The target is a bacterial protein containing an IrrE N-terminal-like domain, and the sequence here may be only part of it. Its binding site spans several strands and neighboring loops, mixing hydrophobic side chains with charged ones.

Target sequence: MPNREYIQNVANKLIKKFDTRDPFQLCQAIGVEVFYADLGNLKGMYKYLKKNRFAVINENLDPFTKTLVCAHELGHDILHQNLARKVCLQEFILYDMKSRPEYEANLFASEILLPDDIILNLARDGYDIEQISKELCTDINLIALKVSSMNTRGYRFDNTIDAKCNFLK

The starting design is an 82-residue minibinder: SIPARLLKIVLDSGDPASFRILISMARQYPEDEELLREMRRNASGIRRFFSAEQIERILEVLSDNPDSERIREILREILRSR

This is the structural model for those sequences.
């Protein structure tokens, strides 16, 4: 099973190869088709069938959430293709951490969307996690996940929203 | 085409999202020739995955879209073949 360091490495390799963090551009570059649909309460889904790789994103989501879901589905394409050949991977809840593949896709999305150095620079300027969320106009849950990931790699951030992975439950 | 390939994925899975994806494809690509051909080719799959009631609801939802007449005709044909 991939570990947190492996997920960071594959995200960084992808970013360097295509010189972008934009998950829509990354999907286009590697052949993942992005399709928008009214999915009701479902946020998105990823399906692999006969070499067709689809990320379906709920058209009713705001632009940031669409970008997050796109990065999440890209994570499934990179990390979980074999699983996606057997079952359709669906997201009813943002930041669902109940299964290992969903946690891994969320972690991948945080690595794609949030550069380490941007988080570090704001933290060194005295910003806490809520202030970083406001400064980057980015959901505090994604910031918390990124900071938690950075802490497992030796950083010492104070994550006062320690229930970050649990308040999606 | 994108919608024709996506239709195959929709028909491989029997979950509630398939219904919504079919409606969205019909709205976004109502006159895509590959999609129309694929729907005709897979009429039995559509009949198998969607109840008559579901197909009737799709027809109702699409009735506001004048460009969707060709898709609606295919769906009516599928209903008549039940």
């Amino acid at each position: 099973m991939p570990n947190r360091e492996y997920i960071q490495n594959v995200a960084n390799k992808l970013i360097k190869k295509f010189d972008t963090r934009d998950p829509f551009q990354l999907c286009q570059a590697i052949g993942v088709e992005v399709f928008y649909a009214d999915l009701g309460n479902l946020k998105g889904m990823y399906k692999y069938l006969k070499k067709n790789r689809f990320a379906v994103i709920n058209e009713n989501l705001d632009p940031f959430t669409k970008t997050l879901v796109c990065a999440h589905e890209l994570g499934h394409d990179i990390l979980h293709q074999n699983l996606a050949r057997k079952v359709c991977l669906q997201e009813f809840i943002l930041y669902d951490m109940k299964s290992r593949p969903e946690y891994e896709a969320n972690l991948f999305a945080s690595e794609i969307l949030l550069p380490d150095d941007i988080i570090l620079n704001l933290a060194r300027d005295g910003y806490d996690i809520e202030q970083i969320s406001k400064e980057l106009c980015t959901d505090i849950n994604l910031i918390a996940l990124k900071v938690s990931s950075m802490n497992t790699r030796g950083y010492r951030f104070d994550n006062t929203i320690d229930a970050k992975c649990n308040f999606l439950k | 085409s994108i919608p024709a390939r996506l239709l195959k994925i929709v028909l491989d899975s029997g979950d509630p999202a398939s219904f919504r994806i079919l409606i969205s494809m019909a709205r976004q690509y109502p006159e895509d020739e590959e999609l129309l051909r694929e729907m005709r080719r897979n009429a039995s799959g559509i009949r198998r995955f969607f109840s008559a009631e579901q197909i009737e609801r799709i027809l109702e939802v699409l009735s506001d879209n004048p460009d969707s007449e060709r898709i609606r005709e295919i769906l009516r044909e599928i209903l008549r073949s039940r």

The binder's first two helices lie across the site, around target residues Phe35 and Phe54. All structures and binding outcomes here are computed, not measured in a laboratory. Each round mutates the current lead, meaning the best design so far.

With binder Gln28 to Gly, is predicted binding stronger or weaker? Far weaker. In helix 2, the glutamine rests against target Phe35 and hydrogen-bonds to the backbone of target Tyr36. The glycine variant cannot be placed reliably on the target, plausibly because it gives up those contacts and loosens the helix. Gln28 stays.

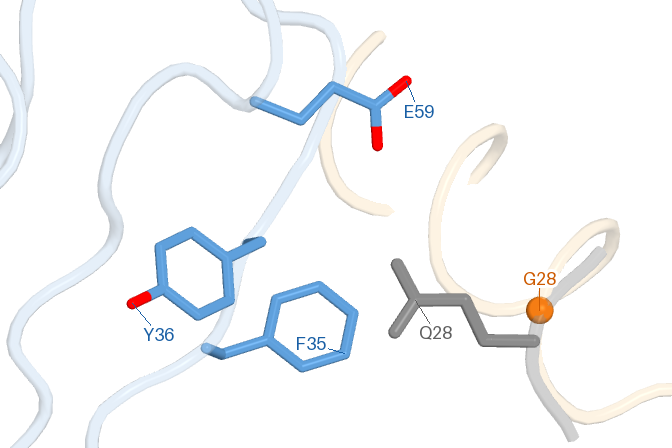
Gln28 to Gly, overlaid on the earlier pose, with the old side chain gray, the new residue orange, and target Phe35, Tyr36 and Glu59 blue. Throughout, dashed lines are the polar contacts of just the one model drawn; the discussion ignores those that don't recur across predictions.

Does binder Ile23 to Arg improve the fit with the target? Yes, predicted binding improves. This helix 2 isoleucine has no lasting target contact, whereas arginine forms a salt bridge with target Asp38. The charge pairing may help, as may arginine's greater tendency to form a helix. The variant becomes the current lead.

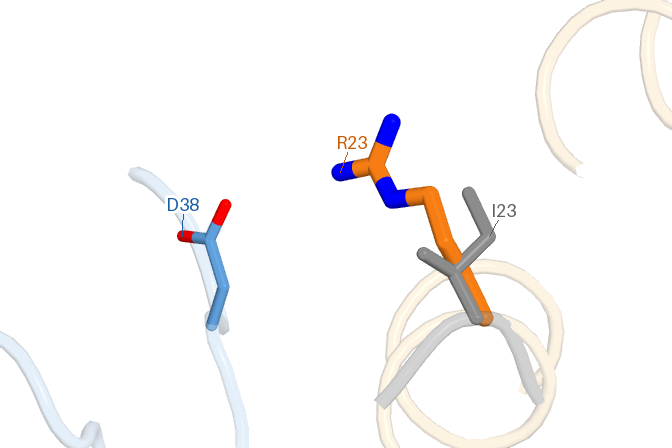
Ile23 to Arg, beside target Asp38.

Is a binder with Ile2 to Met and Ser13 to Val expected to bind worse? No, better. Both sit in helix 1. Methionine keeps isoleucine's contacts with target Glu33 and Phe54 and adds Phe35, while valine meets target Lys47 and Cys88 where serine had no steady partner. Extra nonpolar packing probably helps, though neither mutation can be credited alone. Both are carried forward.

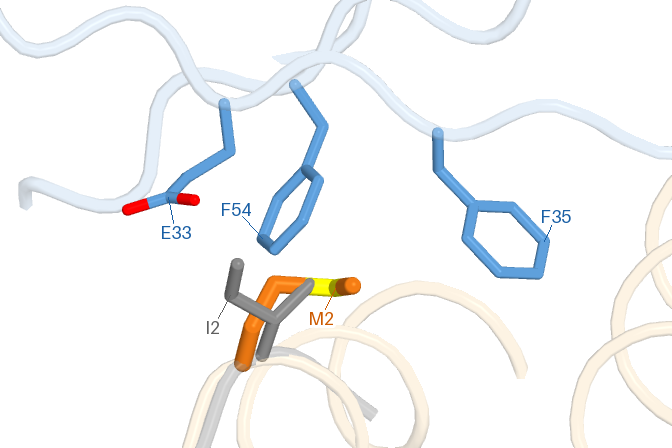
Ile2 to Met, with target Glu33, Phe35 and Phe54.

Does binding survive binder Arg41 to Glu intact? Yes, it is predicted to be about the same. Neither side chain engages the target from this helix 3 position, which likely explains why reversing the charge matters so little. The current lead keeps Arg41.

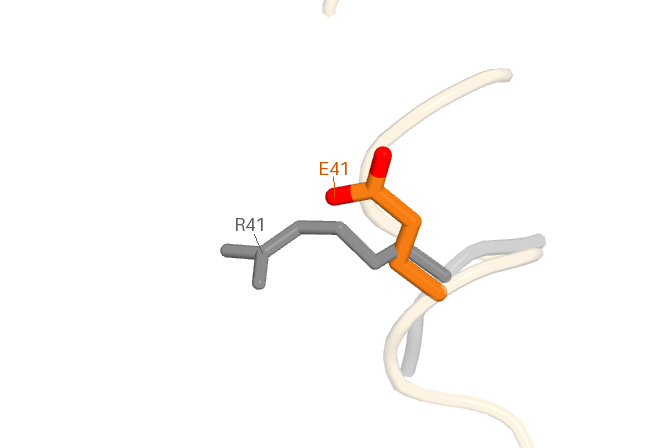
Arg41 to Glu, with no target residue near enough to draw.

Should you worry about binder Arg5 to Ser? Yes, binding is predicted to worsen. From helix 1, arginine forms a salt bridge with target Glu33, hydrogen-bonds to target Asn52, and lies against both Asn52 and target Phe54. Serine keeps only the Phe54 contact, apparently too short to reach the polar partners. Arg5 stays.

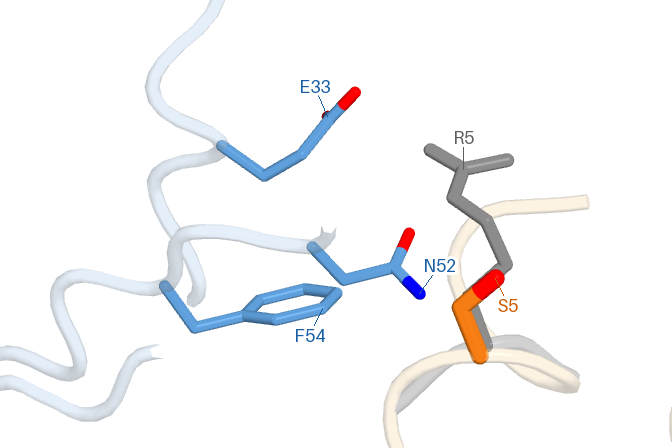
Arg5 to Ser, with target Glu33, Asn52 and Phe54.

Stronger or weaker: which describes predicted binding after binder Arg20 to Tyr? Weaker. This helix 2 arginine runs along the target loop from Asp38 to Gly40, pairing with Asp38's charge and hydrogen-bonding to its backbone. Tyrosine still touches target Leu39 and Gly40 but lets go of Asp38, the likely cost. Binder Met2 also loses target Glu33. The mutation is dropped.

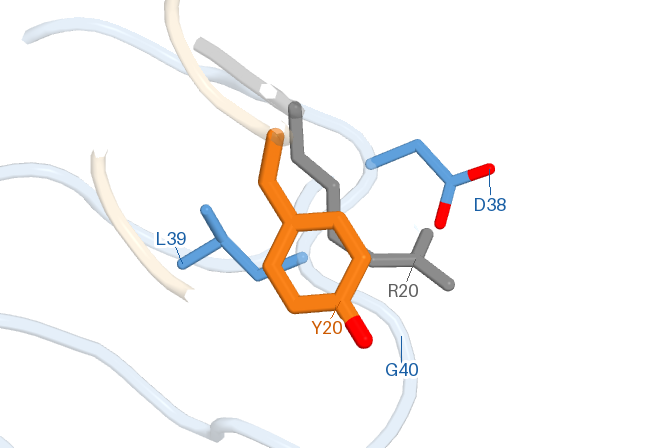
Arg20 to Tyr, with target Asp38, Leu39 and Gly40.

Does binder Asp15 to Asn make the surfaces more complementary? No, modelled binding is essentially unchanged. The loop aspartate hydrogen-bonds to target Gln90, which asparagine only grazes, and binder Met2 again slips off target Glu33. Neither contact seems essential. Asp15 remains.

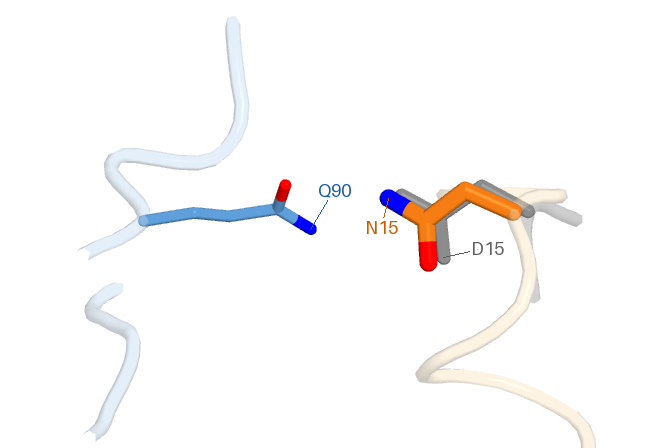
Asp15 to Asn, near target Gln90.

Will binder Arg20 to Leu with Tyr29 to Trp make predicted binding worse? Yes, far worse. Leucine touches only target Leu39, giving up Asp38 and Gly40, and binder Met2 loses target Glu33. In the loop after helix 2, tryptophan leans on target Phe35 as tyrosine does. Losing the hold on Asp38 is a plausible cause, but the bulkier ring may contribute. Neither mutation is kept.

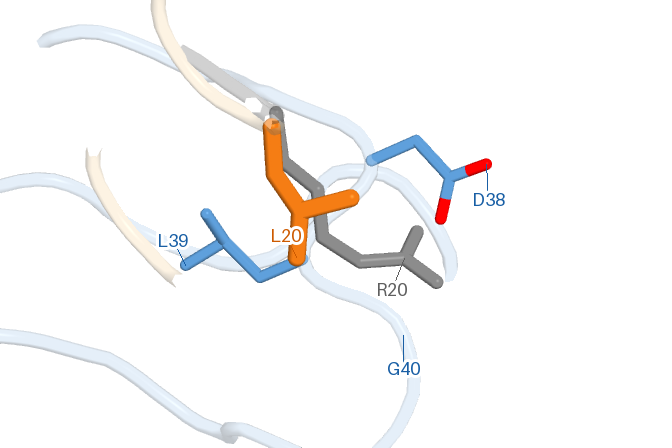
Arg20 to Leu, with target Asp38, Leu39 and Gly40.

Does binding hold up under binder Ser18 to Gly? Yes, and it is predicted to improve. Neither residue makes steady target contact from this spot in helix 2. Elsewhere, binder Val13 loses target Lys47, and binder Asp15 loses its hydrogen bond to target Gln90, so the contacts do not explain the gain. Gly18 joins the current lead.

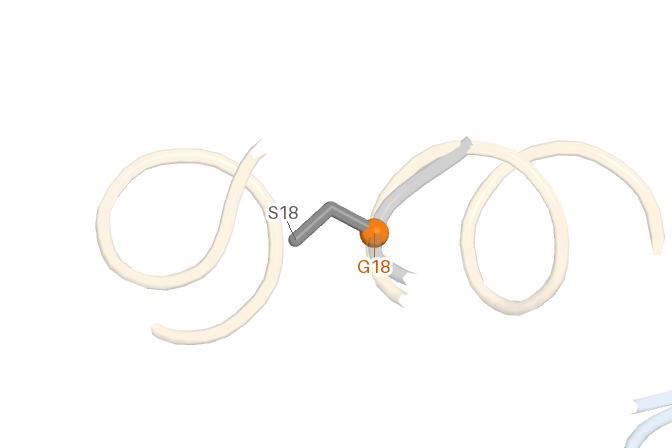
Ser18 to Gly, with no target residue within drawing range.

Is binder Arg23 to Leu cause for concern? No, it leaves predicted binding about level. Leucine loses the salt bridge to target Asp38 and gains no steady contact, so that bridge looks dispensable. Arginine's earlier gain may instead reflect the removal of isoleucine, whose branching near the backbone suits a helix less well than either replacement. Arg23 stays.

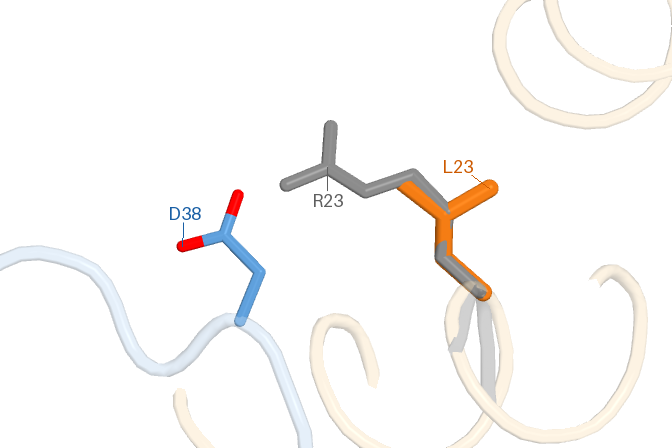
Arg23 to Leu, beside target Asp38.

With binder Val13 to Trp and Arg20 to Gln together, is computed binding stronger or weaker? Much weaker. Tryptophan preserves the contact with target Cys88, while glutamine keeps target Leu39 but loses Asp38. Binder Asp12 and Ile21 also part from target Lys47 and Phe35, respectively. New contacts, from binder Ala17 to target Met45 and from binder Arg23 to the Asp38 backbone, evidently do not compensate. Either mutation could be responsible, and both are discarded.

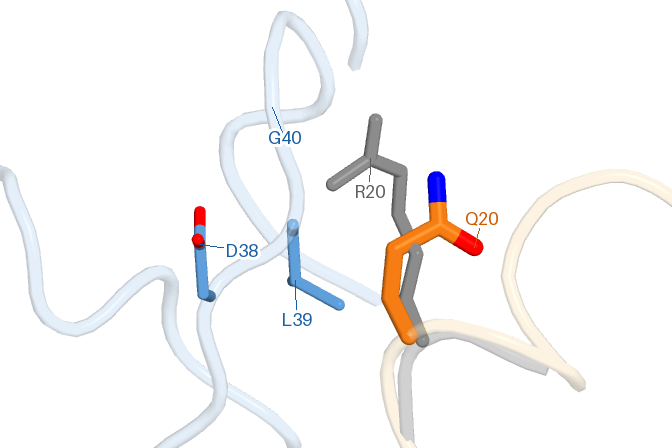
Arg20 to Gln, with target Asp38, Leu39 and Gly40.

Does binder Val13 to Asn give a better-matched interface? No, predicted binding worsens sharply. Valine sits against target Cys88, whereas the similarly sized but polar asparagine finds no steady partner. Binder Asp12 again loses target Lys47, and binder Ile21 loses target Phe35. A compact nonpolar group here may help seat the surrounding interface. Val13 is retained.

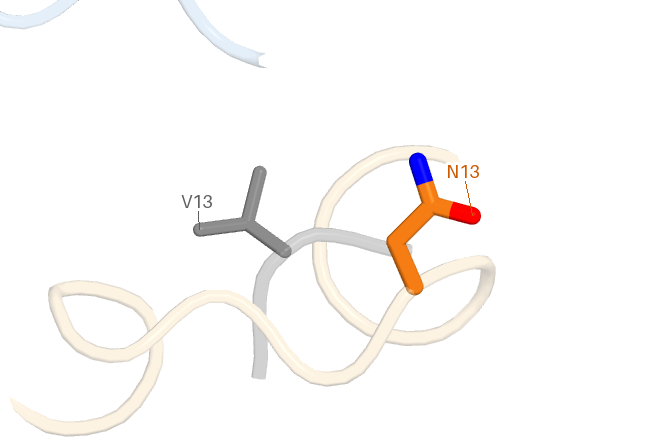
Val13 to Asn, with the old binder overlaid on the new pose and no target residue near enough to draw.

Is the binder expected to bind worse with Leu6 to Phe? Yes, much worse. From helix 1, leucine nestles against target Phe35 and Phe54. Phenylalanine adds target Glu33 and Val56, but binder Met2 loses Phe54 and binder Arg5 loses target Asn52. The larger ring seems to gain contacts by displacing its neighbors. Leu6 stays.

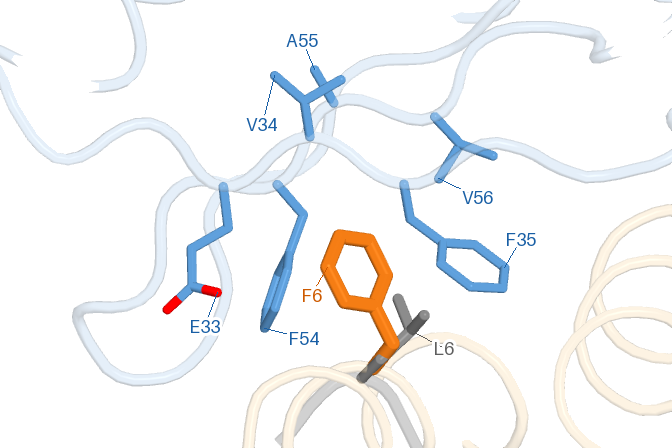
Leu6 to Phe, with target residues including Glu33, Phe35, Phe54 and Val56.

Does binding come through binder Asp12 to Glu intact? Yes, the prediction is about the same. The longer side chain still meets target Leu49 from helix 1 but drops the salt bridge with target Lys47, suggesting that this pairing adds little. The current lead keeps Asp12.

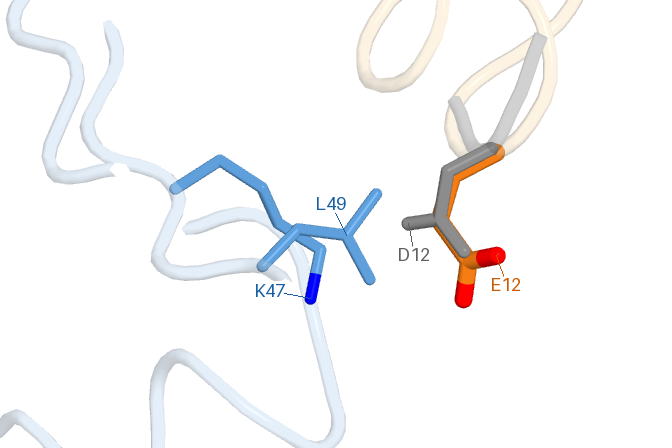
Asp12 to Glu, with target Lys47 and Leu49.

Should binder Lys8 to Ala worry you? No, modelled binding hardly moves. Both residues merely brush target Leu49 from helix 1, so shortening the side chain probably removes little of use. Lys8 remains.

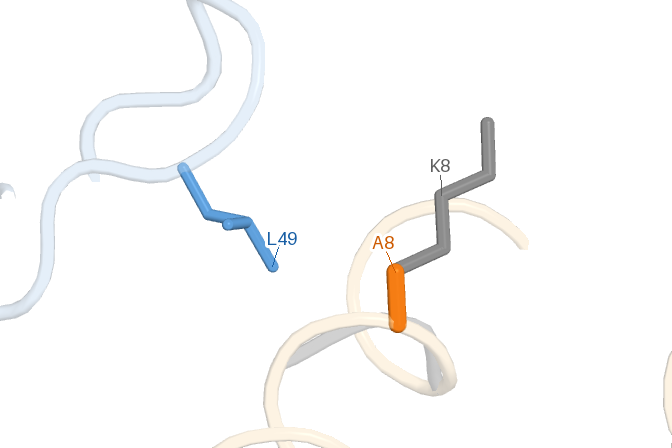
Lys8 to Ala, near target Leu49.

Which word fits predicted binding after binder Arg20 to Lys with Gln28 to Glu, stronger or weaker? Weaker. Lysine keeps the positive charge yet leaves target Asp38, touching target Leu39 and hydrogen-bonding to its backbone, while binder Arg23 picks up the Asp38 backbone. Glutamate loses glutamine's contacts with target Phe35 and Tyr36, perhaps because its side chain cannot donate a hydrogen bond. The effects cannot be separated, and neither mutation is kept.

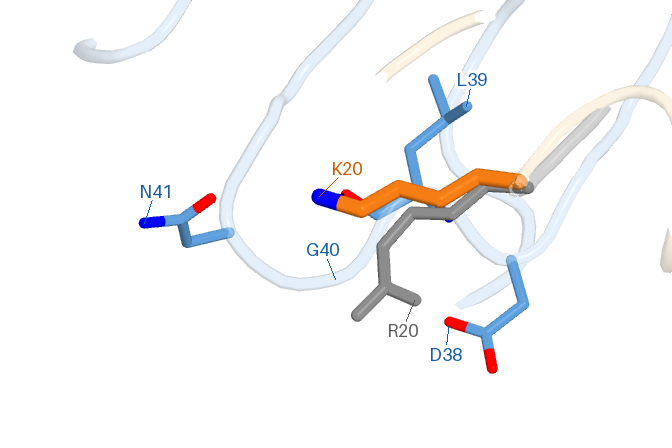
Arg20 to Lys, with target Asp38, Leu39, Gly40 and Asn41.

The best design overall carries Ile2 to Met, Ser13 to Val, Ser18 to Gly and Ile23 to Arg. It has a confidently modelled interface and is predicted to bind far better than the starting design.

Final sequence: SMPARLLKIVLDVGDPAGFRILRSMARQYPEDEELLREMRRNASGIRRFFSAEQIERILEVLSDNPDSERIREILREILRSR

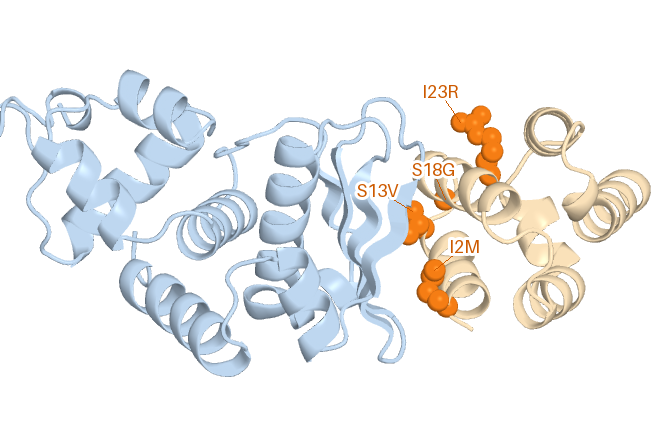
The final complex, with the target pale blue, the binder pale orange, and side chains that differ from the start as orange spheres.

What does this target want from a binder? The predictions favor well-sized nonpolar side chains over its strands: binder Met2 and Leu6 against target Phe35 and Phe54, supported by binder Ile9 and Ile21, whose roles rest on contacts alone. They also favor a compact hydrophobic residue at binder position 13, facing target Cys88.

Around that patch, they favor long polar side chains: binder Arg5 for target Glu33 and Asn52, binder Arg20 for both the charge and backbone of target Asp38, and binder Gln28 for target Phe35 and the Tyr36 backbone. Glycine at binder position 18 and arginine or leucine at 23 also do well, for less certain reasons, while positions 8, 12, 15 and 41 tolerate the mutations tried. In the binder, the predictions argue against phenylalanine at 6, asparagine at 13, very short residues at 5 or 28, and replacing Arg20.